# Reading a nanobody interface on D-alanyl-D-alanine dipeptidase

The target is a D-alanyl-D-alanine dipeptidase from Acinetobacter. The site spans a stretch near its N-terminus and several helices and loops further along the chain, with a mix of hydrophobic and charged side chains. All structures and outcomes here are model predictions, and none comes from an experiment.

Target sequence: MYYKNIPMQKHINWDDMFKTRICASNEELINTEILKAHHIWTYPAYFYENIQGALSTCYVRLALIEKLVLVSQALPKGICLMILDGWRPVEVQKHLRENFYSEIQKKYNDLSAMEQHEMLDQFVALPSIDPLRPSPHLTGGSVDVTLCDEHGNILDMGTGFDEIHPLSFTNALEDRKDYNVACKNRRILYWAILSAGFSNLPSEWWHFDYGNQLWAYMTQQDSACYGVVSLDN

Starting nanobody (VHH): QVQLVESGGGLVQPGGRLRLSCAASGFTFFGALMQWYRQSPGTERELVAAILFSPSLTDYGDSVKGRFTISRDNAKTTVYLEMNSLKPEDTATYYCSAQSDEGNYWGRGTQVTVSS

This is the structural model for those sequences.
Amino acid sequence: MYYKNIPMQKHINWDDMFKTRICASNEELINTEILKAHHIWTYPAYFYENIQGALSTCYVRLALIEKLVLVSQALPKGICLMILDGWRPVEVQKHLRENFYSEIQKKYNDLSAMEQHEMLDQFVALPSIDPLRPSPHLTGGSVDVTLCDEHGNILDMGTGFDEIHPLSFTNALEDRKDYNVACKNRRILYWAILSAGFSNLPSEWWHFDYGNQLWAYMTQQDSACYGVVSLDN
Amino acid sequence: QVQLVESGGGLVQPGGRLRLSCAASGFTFFGALMQWYRQSPGTERELVAAILFSPSLTDYGDSVKGRFTISRDNAKTTVYLEMNSLKPEDTATYYCSAQSDEGNYWGRGTQVTVSS
């Protein structure tokens, strides 16, 4: 199964996705460090990038803990899951957006200011606490992940975490013979996580959802379980 | 409805140049990964070029790097492939493709023939 091609994923209509009803759960956020006993690494990438307000660990909804254990059990011997981000405070979402906009202005000055903002909007969601339209990571149902070896050395995935690049689309390496190792690693990650009931964002090989609106839309559920949640409960 | 309509193919001599166009409609164009693929009879389809957002976010197959240039006009929702220093090995059907969170789409293709 792990060597099976990554298929074309379900079509997303973003306006329809946000219309998905939220049957808000009281499920708590759990520190992913508990998963260390299951050979899952937590490496809070934004904390090490010095993003203001970034947490020094990762949190996900309780049900995701159990599912991530299943993912670890589905991985080949010697390959570990590494969690890069989970629940993201609105403040951190705001600072990420500000940082990315600054980089977009520097790197893509061939785009108009309007195009730069549109690029930002498609890449970094607005920091939204609207109970009907929360940012996916604010729900506790989103996780950004990669693969590493038993020593924590990150495997070749073809592009880096958060890299804006044509090759960052999850199935982009399927047609690239010069990326055989990275393509294999993406297949391992993708199928292990989908087998545990997650869905993938097609433009980001590292991004997976469970229980939130994006997941419900991608898996054709009537409603999402997860809305806005706060860590300070 | 989604449409990708290729044009600009034809017969050209070795060393010549062509410009392919792909007019797109029916999906969110700006955030889509726009691509050119090609396929000769009896071979696997291969990536020629890809572009995301701007000219600085491109990728090229090894066999065309330095000779072909992909570009996009976001206002016209159109992608281009400038093909220079054409070789007989470039003879193929060229397909426009769009990949996004909204789905994957393919055009019908346009023929490029580079005669001996």

Numbering runs sequentially along each chain, without an antibody scheme. Mutations are always in the nanobody, and each variant is built on and compared with the baseline, the best design so far.

## 1. L57→N and D101→E

In CDR2, L57 packs against target Y108 and I164. In CDR3, D101 hydrogen-bonds to target I12 and S203 and lies against W14, L201 and P202. Computed scoring places the pair below the baseline.

N57 keeps both partners and adds hydrogen bonds to them, while E101 trades its whole network for contact with target H11. The longer acid may be the problem, but neither mutation is tested alone.

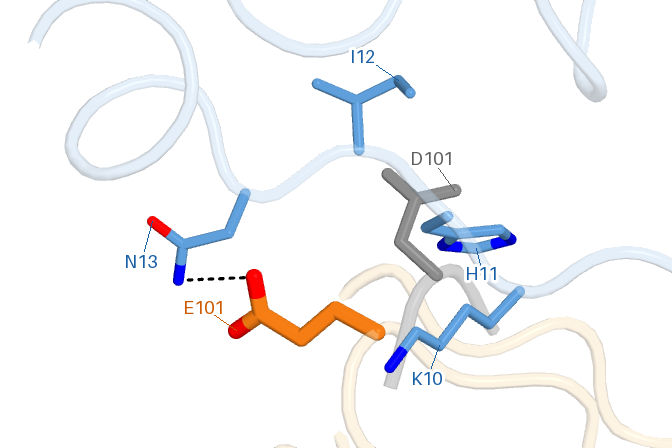
D101→E near target K10, H11, I12 and N13, with the old binder laid onto the new pose (old side chain gray, new one orange, target residues blue). The close-ups each come from a single predicted structure, whose polar contacts are dashed; only those that persist from model to model count as bonds in the text.

## 2. F30→K

F30 in CDR1 rests on target L111, E115, E118 and M119. The lysine variant should bind far less tightly than the baseline, by prediction.

The model cannot place it with confidence. Nearby glutamates make a positive charge look attractive, but the ring probably matters for covering L111 and M119.

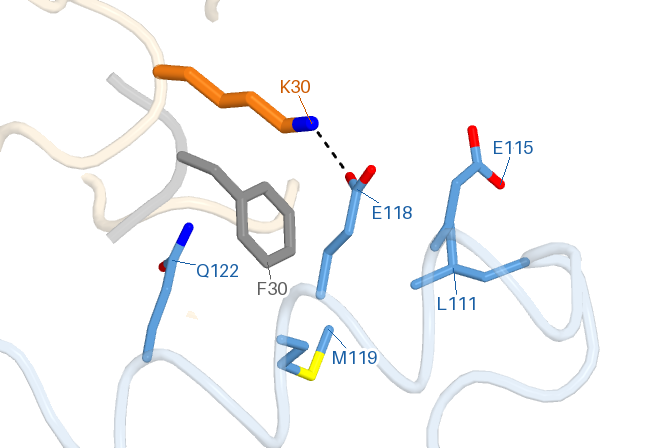
F30→K with target L111, E115, E118, M119 and Q122.

## 3. L57→Y

This time L57, against target Y108 and I164, changes alone. Tyrosine appears to impair predicted binding severely.

No reliable pose emerges. Since the smaller asparagine still fits against these residues, a rigid ring may be too bulky here.

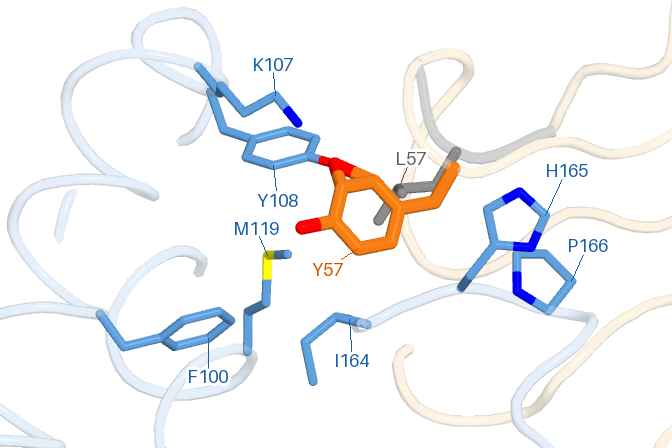
L57→Y among target F100, K107, Y108, M119, I164, H165 and P166.

## 4. L33→F

L33 in CDR1 contacts target P166 and F169. Scoring of the phenylalanine model puts it far below the baseline.

Its docking is uncertain. Both side chains are hydrophobic, so size or shape is the likely obstacle.

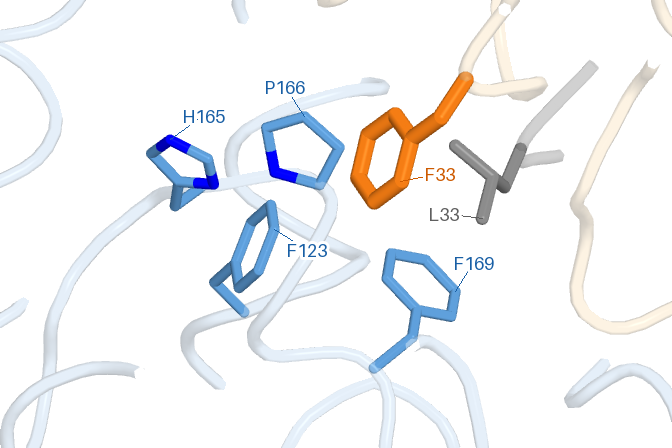
L33→F beside target F123, H165, P166 and F169.

## 5. F30→R and D101→L

F30 covers the target patch around L111 and M119, and D101 bonds to target I12 and S203. This variant is expected to bind much more weakly than the baseline.

There is no trustworthy complex to inspect. Arginine may repeat lysine's problem, and leucine cannot make side-chain hydrogen bonds, so either could be responsible.

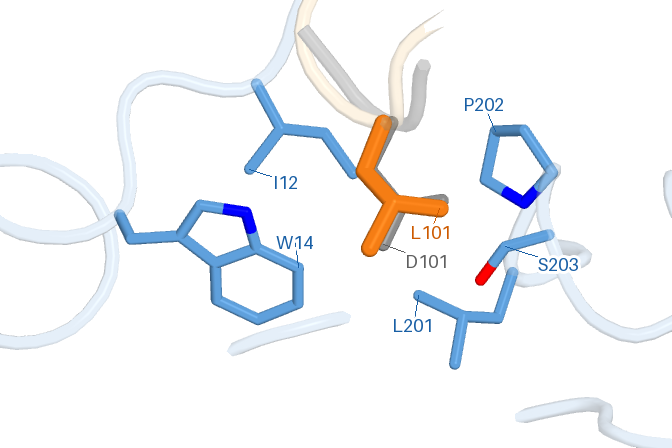
D101→L near target I12, W14, L201, P202 and S203, with the variant laid onto the earlier design's pose.

## 6. A50→L and Y105→F

A50 in CDR2 grazes target P166, and Y105 in CDR3 just reaches target H11. Together the mutations appear to do major harm to modelled binding.

The variant finds no convincing placement. Leucine could crowd P166, though losing the tyrosine hydroxyl cannot be ruled out as a cause.

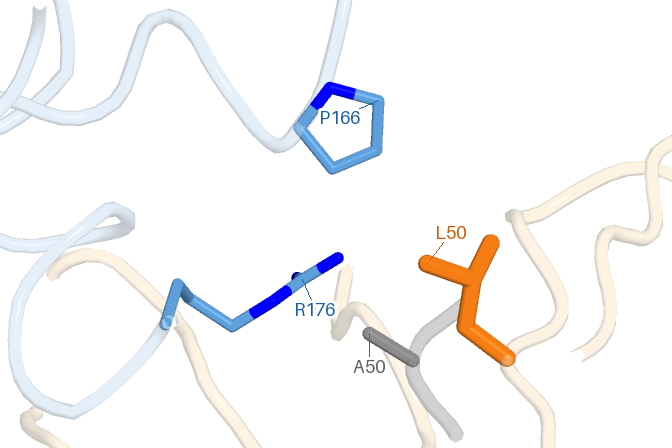
A50→L with target P166 and R176.

## 7. F30→D

Here an acid replaces the ring lying on target L111, E115, E118 and M119. Computed scoring ranks it far beneath the baseline.

The model settles on no dependable pose. Aspartate probably both sacrifices hydrophobic cover and repels the glutamates.

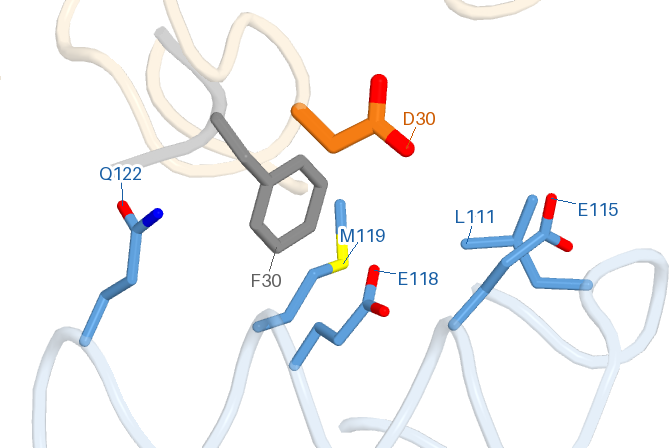
F30→D facing target L111, E115, E118, M119 and Q122.

## 8. L52→N

L52 in CDR2 packs on target H165, P166 and F169. The prediction is that the asparagine variant should bind far less tightly than the baseline.

Its position on the target is unresolved. Asparagine is close to leucine in size, which suggests that this surface needs a nonpolar partner.

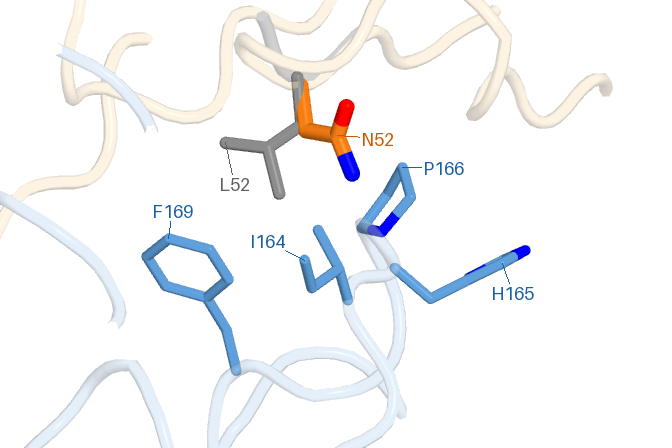
L52→N near target I164, H165, P166 and F169, with the variant laid onto the earlier design's pose.

## 9. Y105→L

Y105 has only its glancing contact with target H11. Leucine appears to improve predicted binding, and it enters the baseline.

L105 makes no persistent target contact, but the rest of CDR3 rearranges. Nanobody Q99 bonds to the backbone of target Q9, and S100 pairs backbone to backbone with H11. Meanwhile D101 lets go of target I12, and E102 loses its bond to H11. The benefit is probably indirect, through the way the loop sits.

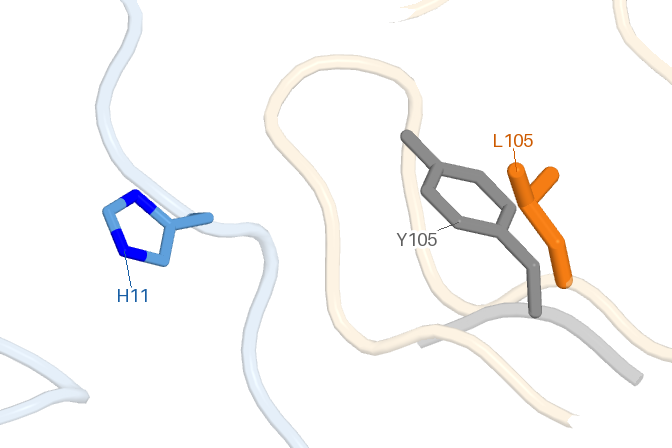
Y105→L with target H11.

## 10. S56→A

S56 in CDR2 brushes target K107 and Y108. Scoring of the alanine model places it about level with the baseline, which stays unchanged.

A56 packs on Y108, while nanobody Q99 loses its contacts with target Q9 and F169. The small gain and the losses may offset each other.

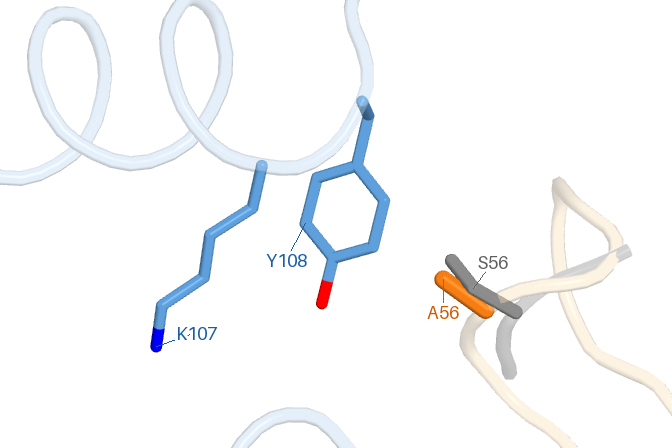
S56→A beside target K107 and Y108.

## 11. G31→V

G31 in CDR1 bonds to target H11 through its backbone. The valine variant should bind about as well as the baseline, according to the model, and is not carried forward.

V31 keeps that bond and adds contact with target Q122. There seems to be room for a side chain here, but little reward.

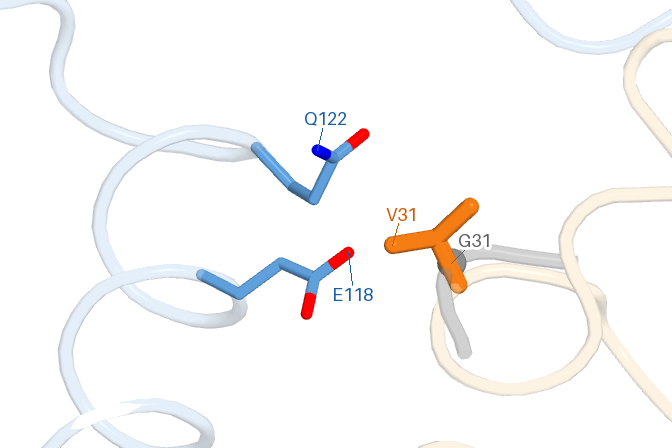
G31→V near target E118 and Q122.

## 12. F30→D with L105 present

F30 still lies on target L111, E115, E118 and M119 in the current baseline. Aspartate appears to weaken predicted binding drastically.

Once more the pose is unreliable, so the rearranged CDR3 apparently cannot make up for losing the ring.

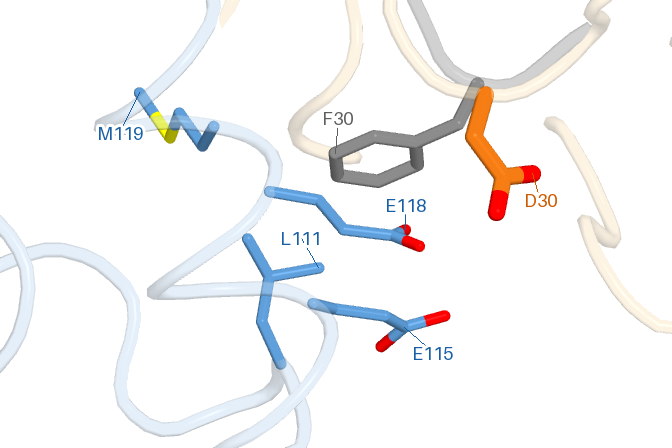
F30→D against target L111, E115, E118 and M119, with the variant laid onto the earlier design's pose.

## 13. S100→Y

S100 pairs its backbone with that of target H11. Computed scoring puts the tyrosine variant below the baseline.

Y100 retains a backbone bond to H11 and packs against it. However, nanobody Q99 and N104 lose their bonds to the backbone of target Q9 and M8, respectively. The ring may nudge CDR3 away from this segment.

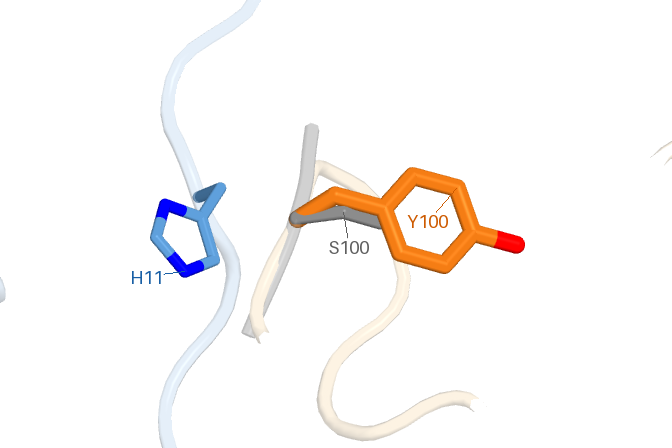
S100→Y with target H11.

## 14. T28→N and N104→I

T28 in CDR1 has no lasting target contact. N104 in CDR3 touches target M8 and bonds to its backbone. This variant is predicted to bind more tightly than the baseline, and both mutations are kept.

N28 hydrogen-bonds to target E118. I104 gives up the backbone bond but packs on M8 and Q9, and nanobody S54 gains contact with target Y108. An amide suits glutamate and isoleucine suits methionine, so either mutation could be helping.

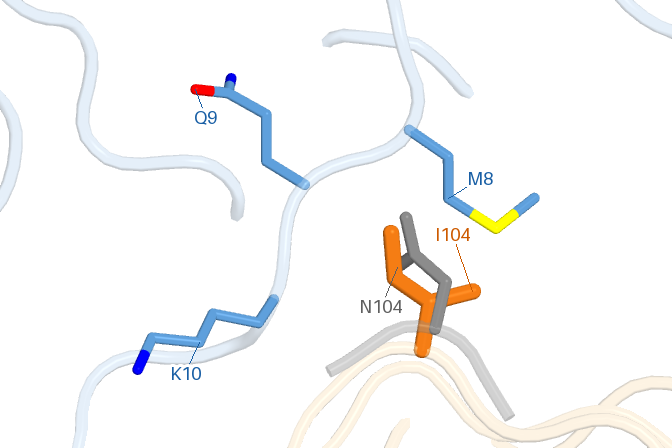
N104→I beside target M8, Q9 and K10.

## 15. F53→V and D101→G

F53 in CDR2 packs on target M119, Q122 and I164, while D101 now rests against target N13. The pair appears to impair modelled binding.

V53 holds M119 and picks up target F123 but loses Q122 and I164. G101 only skims target K10 and H11. Nanobody P55 gains contact with target D110, but F30 leaves target L111 and N74 loses its bond to target E115. Reduced packing and a looser CDR3 are both plausible causes.

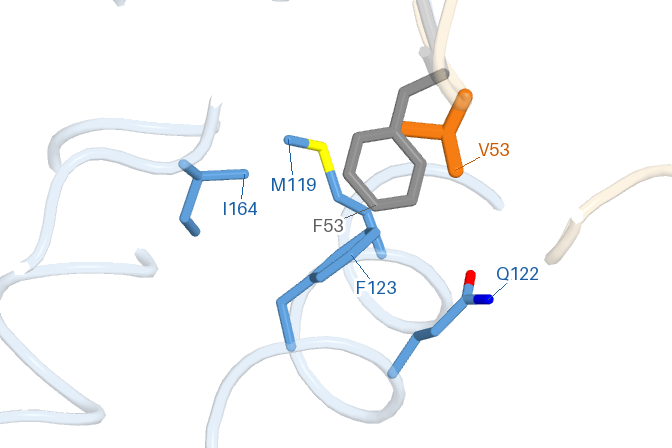
F53→V among target M119, Q122, F123 and I164.

## 16. G103→H

G103 in CDR3 makes marginal contact with target K10. Scoring of the histidine model ranks it below the baseline.

H103 is no more engaged with K10, and a few contacts are even gained elsewhere, so the contacts do not explain the drop. The loop may need glycine's backbone freedom.

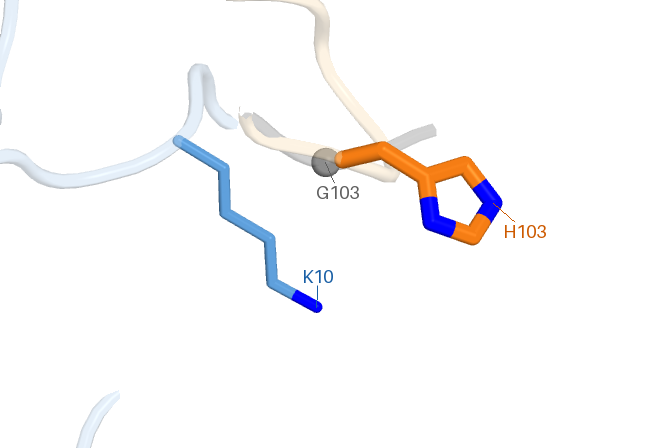
G103→H near target K10.

## 17. P55→N

P55 in CDR2 has no consistent target contact. The asparagine variant should bind more tightly than the baseline, by prediction, and it is kept.

The backbone of N55 bonds to target D110, and neighboring S56 packs on target Y108. Proline lacks a backbone NH, so replacing it probably supplies a donor and lets the loop settle closer. Other residues might do the same.

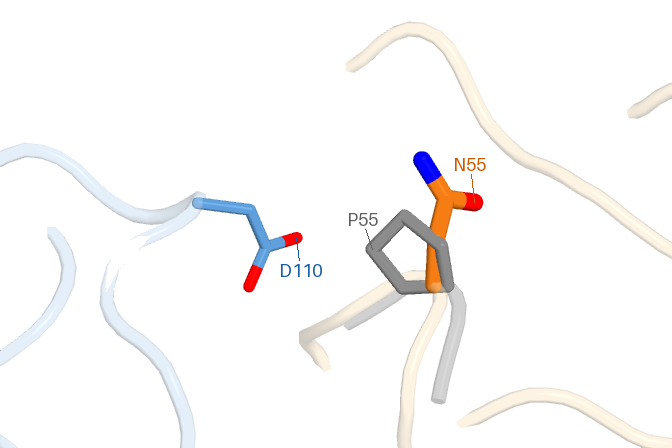
P55→N with target D110.

## What this target wants from a binder

The best design carries T28→N, P55→N, N104→I and Y105→L. It ranks far above the start computationally, with a confidently predicted interface.

Final sequence: QVQLVESGGGLVQPGGRLRLSCAASGFNFFGALMQWYRQSPGTERELVAAILFSNSLTDYGDSVKGRFTISRDNAKTTVYLEMNSLKPEDTATYYCSAQSDEGILWGRGTQVTVSS

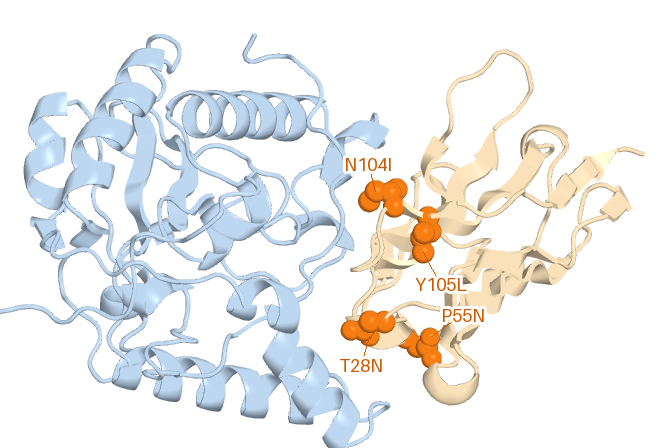
The whole final complex, with the target pale blue, the nanobody pale orange and side chains that differ from the start as orange spheres.

The predictions favor a closely fitted hydrophobic center. Nanobody F30 covers target L111 and M119, L33 and L52 meet target P166 and F169, and L57 lies on target Y108 and I164. Nanobody F53 and A50 fill out this surface and look worth keeping, though each is changed only in a pair.

Polar contacts surround that center. Nanobody Y37 bonds to target D175, N74 to E115 and Q99 to N171, while D59 forms a salt bridge with target R176. None of these nanobody positions is mutated, so their importance is inferred from the structure.

The modelled gains come at the edges. They favor a residue at nanobody position 55 whose backbone can bond to target D110, leucine at 105, and the combination of N28 with I104. CDR3 seems to do best lying along target M8 to N13, with small residues at 100 and 103. Aspartate is the cautious choice at 101, although its replacements are never tested alone.

The predictions argue against charge at nanobody position 30, a polar side chain at 52, and aromatic rings at 33, 57, 100 or 103. Extra packing at 31 or 56 brings no clear computed benefit.